# An antibody against a DUF1922 protein, one mutation at a time

One arginine stands out on the DUF1922 domain-containing protein from Thermoprotei. It lies in a positively charged stretch near the C-terminus, and both chains of the starting antibody Fv reach for it. All structures and binding outcomes here come from computational prediction rather than measurement.

Target: MYLIIACPRCGNYSVVRDTAKTHQCPYCGYVMRIEEASIIARAKNGKEARELILKLKTPRELRKRP

Starting design: VH: QVQLQESGAGLVKPSETLSLTCGVAGGSISGYEWSWIRQPPGKGLEWIGEINHSGSTAYNPSLKSRVTISVDTSKSQFSLKLSSVTAADTAVYYCARADLLGTTDGVIQYWGQGTLVTVSS VL: DIQMTQSPSILSASVGDRVTITCRASQSIGKELAWYQQKPGKAPTLVIYDASTLQSGVPSRFSGTESGTEFTLTISSLQPDDFATYYCQQYDGSTLTFGQGTKLEIK

This is the structural model for those sequences.
């Protein structure tokens, strides 16, 4: 199981395993404790996690069919 | 629980730009769509547009040429600019949080209290 | 753009009545429809999403149904607190659109 989290310092998304205790943001370097992180979504594998992150960054016009 | 508060000038002159800011407290700005909705006095709700944390926007086609929505994640704020205003732009303006993921993508669960902006000379 | 046509514009009713408010979508939107309640001077509040799912804390006298492109909000036994304006909203499309609203007022 993977967690999609938002960095509390810069707000960028990253993926961690649900067994992780700490995570360093790959964008700004902030080290966070997972128990204190904002969990945005859960994914069963890395592919699903990447698809969810893509959706989180995609404007409605491209996520929804016209 | 997330809390939203609109701020900005309540009076704007015709042809000028309406500018509002929404402060977001008690939750993450990432993971959601941040929306502006307006309501002219005595009339219905009109969606203006939205922005996500990454700066991606969607706008109501009838307003798109005059609307800019922006986000400042460091201040937990997002904003609305509506250019070239007329009396028809007089309304209560709401900021809101819409769901972004899952089957409720587009549902608006949390609304600000609203702020009246009057366009008058 | 997906248009939502809401009817009636005004509905007069008494406490205890069963009332029904209708929205019709200009195209198929599946179940991606929400209902909002708005009292004077206040922001709207979510009542129903996914066409028929009650939001947490909403009384069970509220219900929603869909059939094709027609969606209904029903209040089975109207209470004094239910007099308000109701809006539907679709979230299937690339834009979000609301119905024009139904003012539910005391008879």

Numbering is sequential along each chain. Antibody residues are labelled heavy-chain or light-chain, and all others, including that arginine, R60, belong to the target. Each trial modifies the current lead, the best design so far.

## The basic stretch around target R60

Trial 1 is heavy-chain E50Y, in CDR-H2, where the glutamate forms a salt bridge with target R60. Of the two designs, lead and variant, neither is predicted to bind appreciably better, so the lead stays. The tyrosine rests against R60 and hydrogen-bonds to its backbone, while heavy-chain E33 picks up a salt bridge to it, probably offsetting the loss.

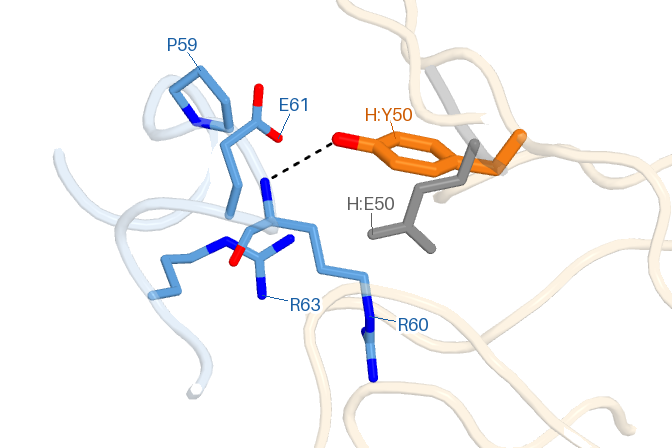
Heavy-chain E50Y, with the old side chain in gray, the new one in orange, and target P59, R60, E61 and R63 in blue. Throughout, dashed lines are the polar contacts of just the one model drawn; the text goes by what most predictions agree on, which may be fewer bonds.

Trial 2 is heavy-chain D105L, in CDR-H3. The aspartate pairs with target R60 and R63 and also contacts K64. Think of this mutation as a large downgrade to predicted binding. No reliable pose emerges, plausibly because leucine offers the clustered positive charges no partner.

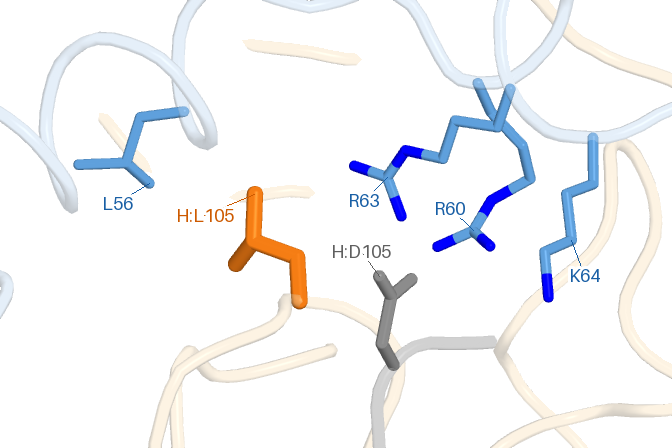
Heavy-chain D105L with target L56, R60, R63 and K64.

## The patch from target C10 to Y13

Trial 3, heavy-chain G31V, changes a CDR-H1 glycine whose backbone hydrogen-bonds to target Y13. Prediction places the variant below the current lead. The valine meets target A41 and L52, and heavy-chain S30 loses G11 and Y13. Adding a side chain seems to displace the loop.

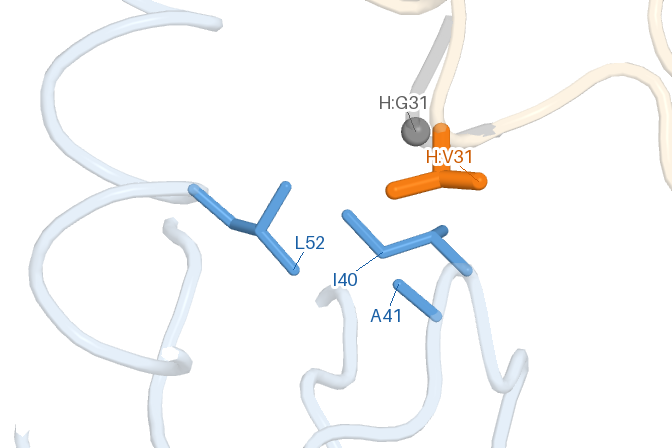
Heavy-chain G31V with target I40, A41 and L52, the old binder overlaid on the new pose.

Trial 4 is heavy-chain H53I. This CDR-H2 histidine hydrogen-bonds to the backbone of target C10 and G11 and lies against G11 and N12. Between lead and variant, the better predicted binder is the lead. Isoleucine touches target I40 instead, and heavy-chain S30 and G31 lose their hydrogen bonds, suggesting that the histidine helps position both loops.

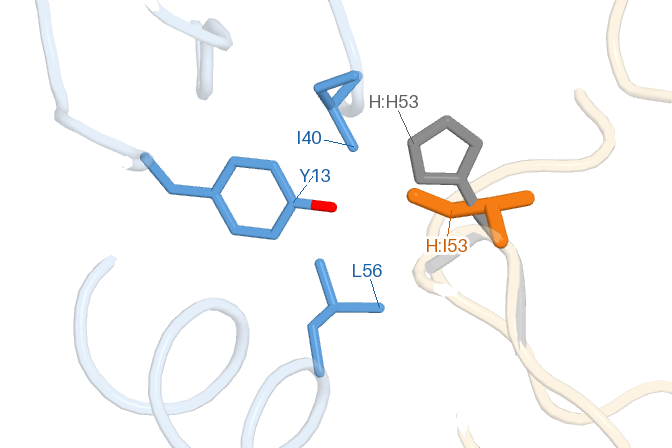
Heavy-chain H53I with target Y13, I40 and L56, the old binder overlaid on the new pose.

Trial 5, heavy-chain H53A, trims the same histidine to a methyl group. Read it as a downgrade to modelled binding. Alanine only grazes target L56, and the same CDR-H1 bonds vanish, so isoleucine's branched shape is unlikely to be the whole problem.

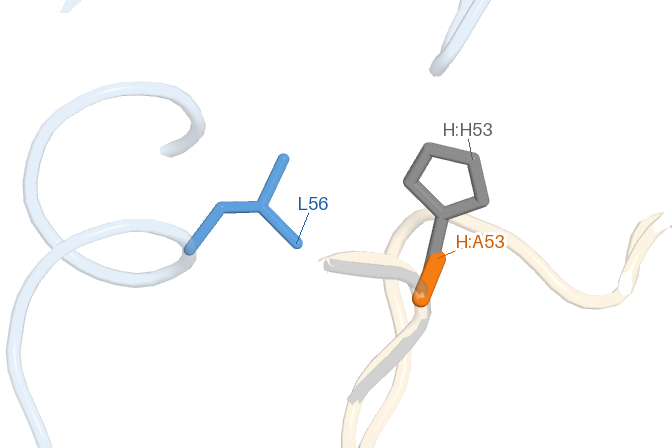
Heavy-chain H53A with target L56, the old binder overlaid on the new pose.

Trial 6 puts proline there, as heavy-chain H53P. Its computed binding falls below the lead's. Proline makes no lasting target contact, although CDR-H1 keeps its bonds. This suggests that the histidine's own contacts matter.

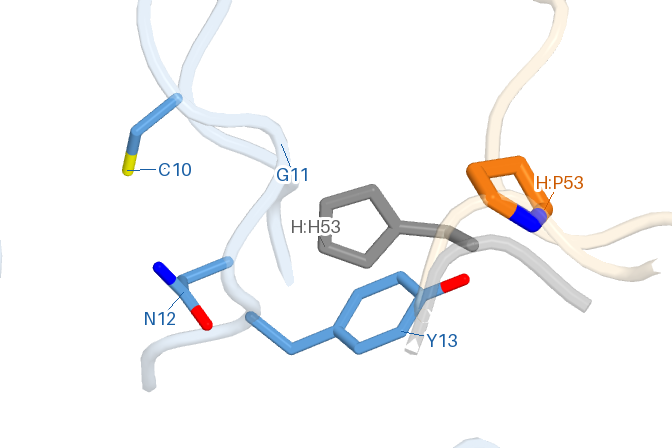
Heavy-chain H53P with target C10, G11, N12 and Y13.

## Along target R60 to K64

Trial 7 is light-chain Y91D, in CDR-L3, where the tyrosine's backbone hydrogen-bonds to target K64. Of the two, the current lead is predicted to bind far better. The variant cannot be placed with confidence, and the contact does not explain why, since aspartate has the same backbone. Perhaps the aromatic ring supports the surrounding loops.

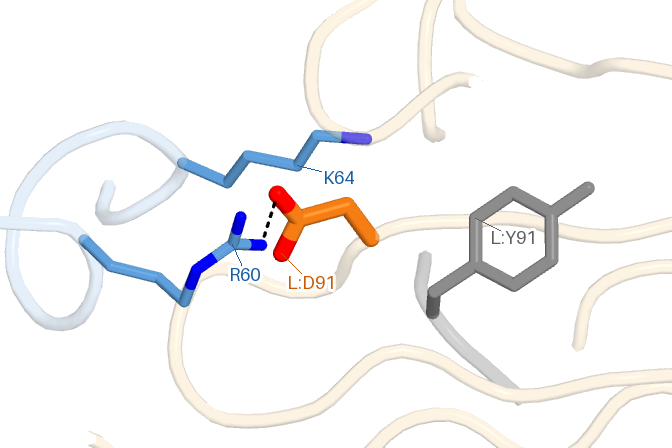
Light-chain Y91D with target R60 and K64.

Trial 8, heavy-chain D105V, replaces the aspartate that bridges target R60 and R63. Think of it as a downgrade to expected binding. The pose is again uncertain, and the likely cause is the missing negative charge, as with leucine.

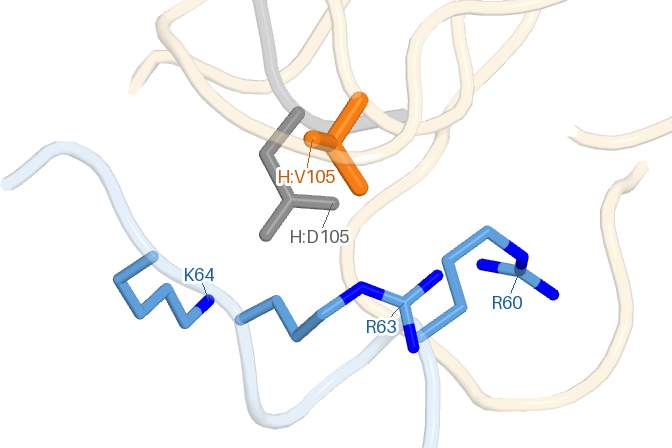
Heavy-chain D105V with target R60, R63 and K64.

Trial 9 is heavy-chain A58S, at a CDR-H2 alanine that just brushes target R60. Modelling places it above the current lead, and the mutation is carried forward. Serine hydrogen-bonds to the backbone of R60 and E61, while heavy-chain D105 trades its backbone hydrogen bond to target K64 for a salt bridge. The hydroxyl appears to satisfy nearby polar groups while adding little bulk.

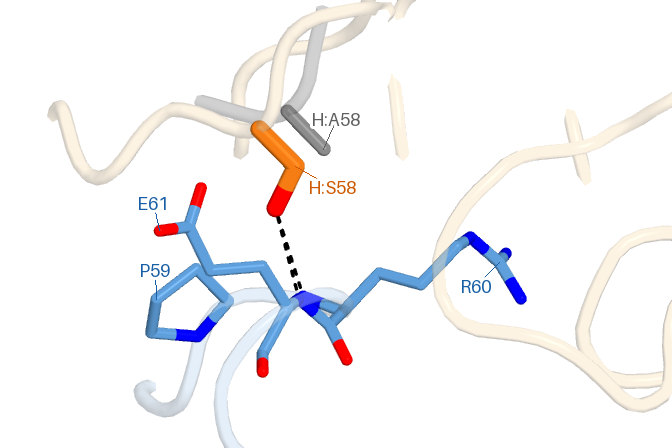
Heavy-chain A58S with target P59, R60 and E61.

## The CDR-H1 and CDR-H2 side

Trial 10 is heavy-chain H53F. In the current lead, the histidine bonds to the backbone of target C10 and leans on G11. The better predicted binder of the pair is the lead. Phenylalanine keeps the G11 contact but cannot make the hydrogen bond, so a flat ring alone seems insufficient.

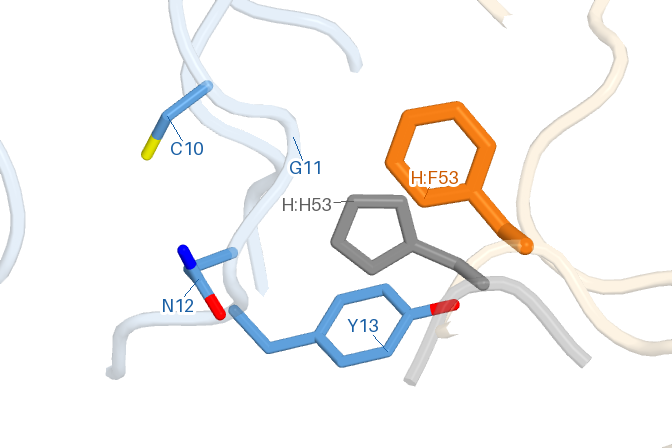
Heavy-chain H53F with target C10, G11, N12 and Y13.

Trial 11, heavy-chain S56I, replaces a CDR-H2 serine that hydrogen-bonds to the backbone of target K57 and touches P59. Count it as a downgrade to predicted binding. Isoleucine lies against both residues without that bond, and heavy-chain S30 and G31 lose their hold on target G11 and Y13. The added nonpolar contact apparently cannot repay these losses.

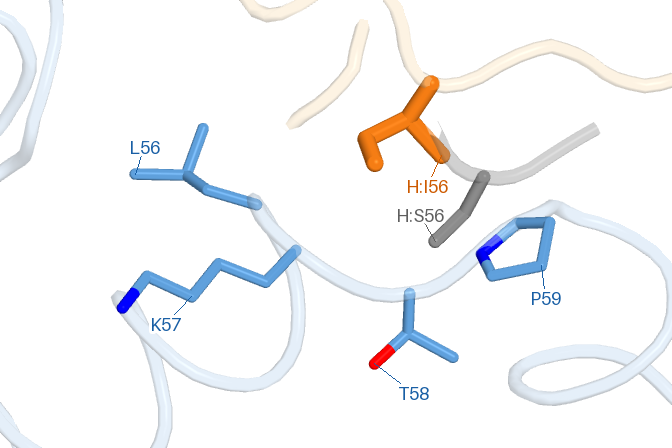
Heavy-chain S56I with target L56, K57, T58 and P59.

Trial 12, heavy-chain H53Y, returns to the histidine facing target C10 and G11. The prediction puts it below the lead. Tyrosine touches G11 but makes no bond to C10, and heavy-chain S30 loses its bond to G11. The hydroxyl probably sits too far out to stand in for a ring nitrogen.

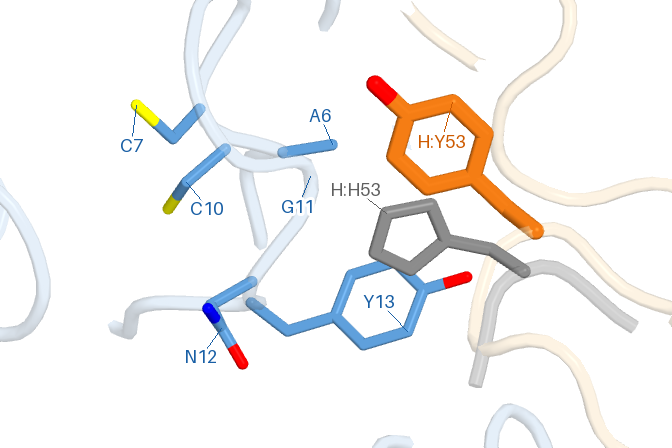
Heavy-chain H53Y with target A6, C7 and C10 through Y13.

Trial 13 is heavy-chain G31L, at the glycine bonded to target Y13. Of lead and variant, the lead is by far the better modelled binder. Leucine reaches target L52, while the hydrogen bonds to C10, G11 and Y13 disappear. As with valine, the original pose seems to lack room for the side chain.

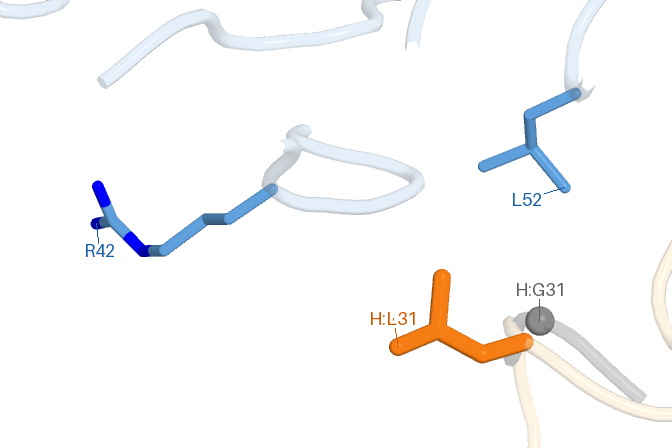
Heavy-chain G31L with target R42 and L52, the old binder overlaid on the new pose.

Trial 14, heavy-chain S28T, alters a CDR-H1 serine that scarcely reaches target S38. Think of it as an upgrade to predicted binding, which joins heavy-chain A58S in the lead. Threonine settles against S38 with no other contacts changing, so its extra methyl group may fill a small gap.

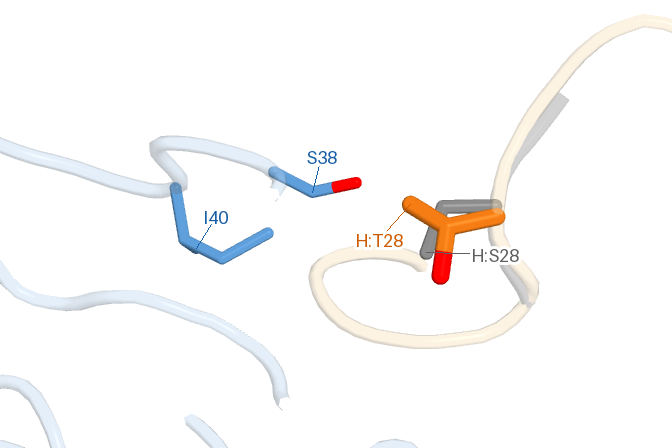
Heavy-chain S28T with target S38 and I40.

## The CDR3 loops and the target's tail

Trial 15 is heavy-chain D105Q. The aspartate now forms salt bridges with target K55, R60, R63 and K64. Computed binding places the variant far below the lead, and no dependable pose is found. Glutamine is polar but neutral, which suggests that hydrogen bonding cannot substitute for charge here.

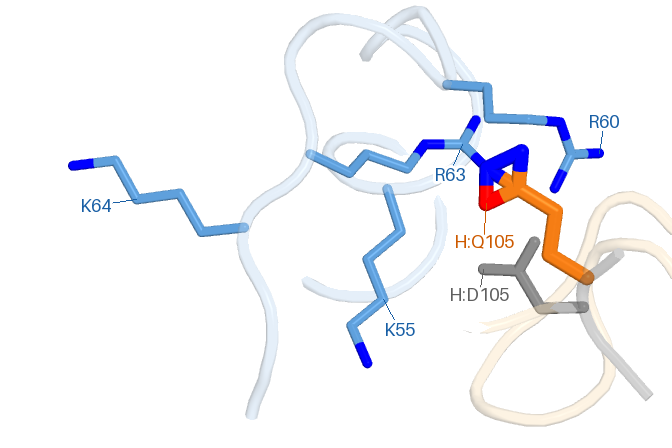
Heavy-chain D105Q with target K55, R60, R63 and K64.

Trial 16, light-chain G93R, changes a CDR-L3 glycine in faint contact with target R60, K64 and R65. Of the two, the better predicted binder is the variant, which becomes the current lead. The arginine lies along target R65 and P66, hydrogen-bonds to the backbone of P66, and bonds to R60 through its own backbone. These contacts seem to outweigh repulsion from the nearby R65.

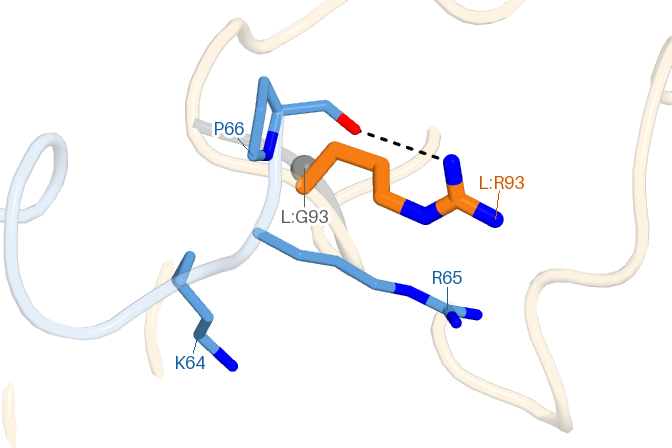
Light-chain G93R with target K64, R65 and P66.

Trial 17 is light-chain L96D, at a CDR-L3 leucine that presses against target R60. Regard it as a large downgrade to expected binding. The aspartate does form a salt bridge with R60, but heavy-chain S58 loses its bond to R60, and heavy-chain H53 its bond to C10. With heavy-chain E50 and D105 already paired to that arginine, another acid may crowd negative charges together while removing useful nonpolar support.

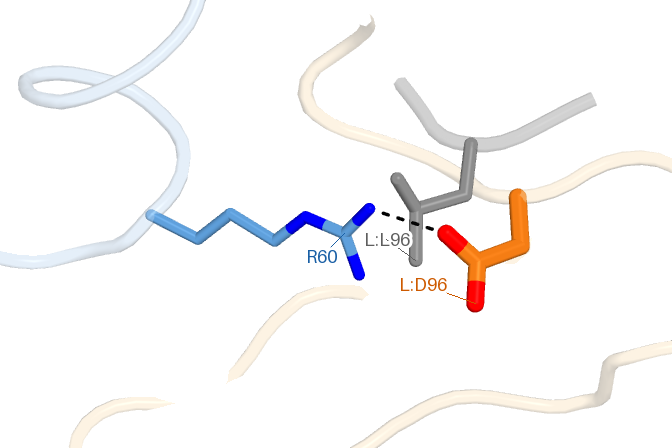
Light-chain L96D with target R60.

Trial 18 applies heavy-chain D105L to the current lead, whose aspartate pairs with target K55, R60, R63 and K64. Modelling places it far below the lead. Once more there is no trustworthy pose, consistent with a need for negative charge that the added contacts have not relieved.

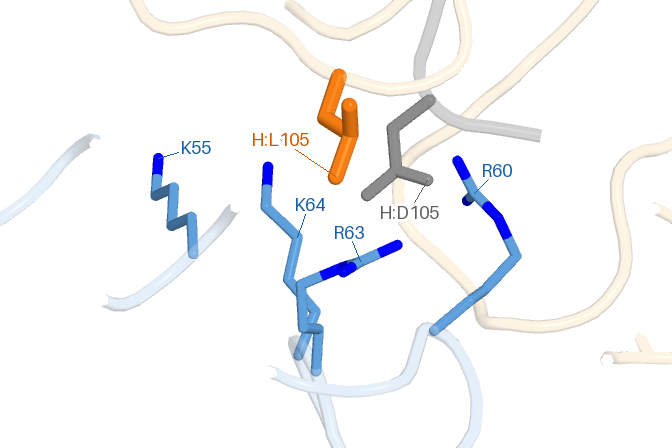
Heavy-chain D105L with target K55, R60, R63 and K64.

## What this target wants from a binder

The best design overall combines heavy-chain S28T/A58S with light-chain G93R. It is predicted to bind far better than the start, and its interface is modelled with confidence.

Final design: VH: QVQLQESGAGLVKPSETLSLTCGVAGGTISGYEWSWIRQPPGKGLEWIGEINHSGSTSYNPSLKSRVTISVDTSKSQFSLKLSSVTAADTAVYYCARADLLGTTDGVIQYWGQGTLVTVSS VL: DIQMTQSPSILSASVGDRVTITCRASQSIGKELAWYQQKPGKAPTLVIYDASTLQSGVPSRFSGTESGTEFTLTISSLQPDDFATYYCQQYDRSTLTFGQGTKLEIK

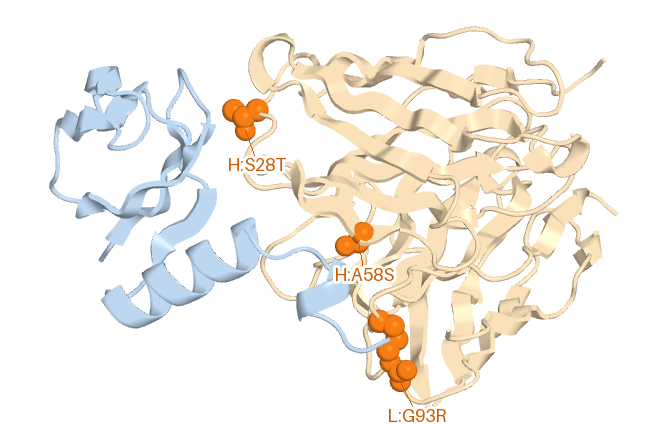
The final complex, with the target in pale blue, the binder in pale orange, and side chains that differ from the start as orange spheres.

At the target's basic stretch, the predictions favor aspartate at heavy-chain 105, accompanied by salt bridges from heavy-chain E33 and light-chain E32 and D92. Heavy-chain 50 accepts either glutamate or tyrosine. Extra acids are not automatically useful: light-chain Y91 and L96 both fare far better than aspartate.

At target C10 to Y13, the predictions favor a precise fit, with histidine at heavy-chain 53 and glycine at heavy-chain 31. Elsewhere they prefer small hydroxyl-bearing side chains: serine at heavy-chain 56 and 58, and threonine at heavy-chain 28, although its S38 contact is not evident in the final model. At light-chain 93, arginine's long reach suits the target's tail.

The changes to avoid, by these predictions, are neutralizing heavy-chain D105, replacing heavy-chain H53, adding nonpolar bulk at heavy-chain 31 or 56, and trading hydrophobic CDR-L3 residues for acids simply because the target is positive.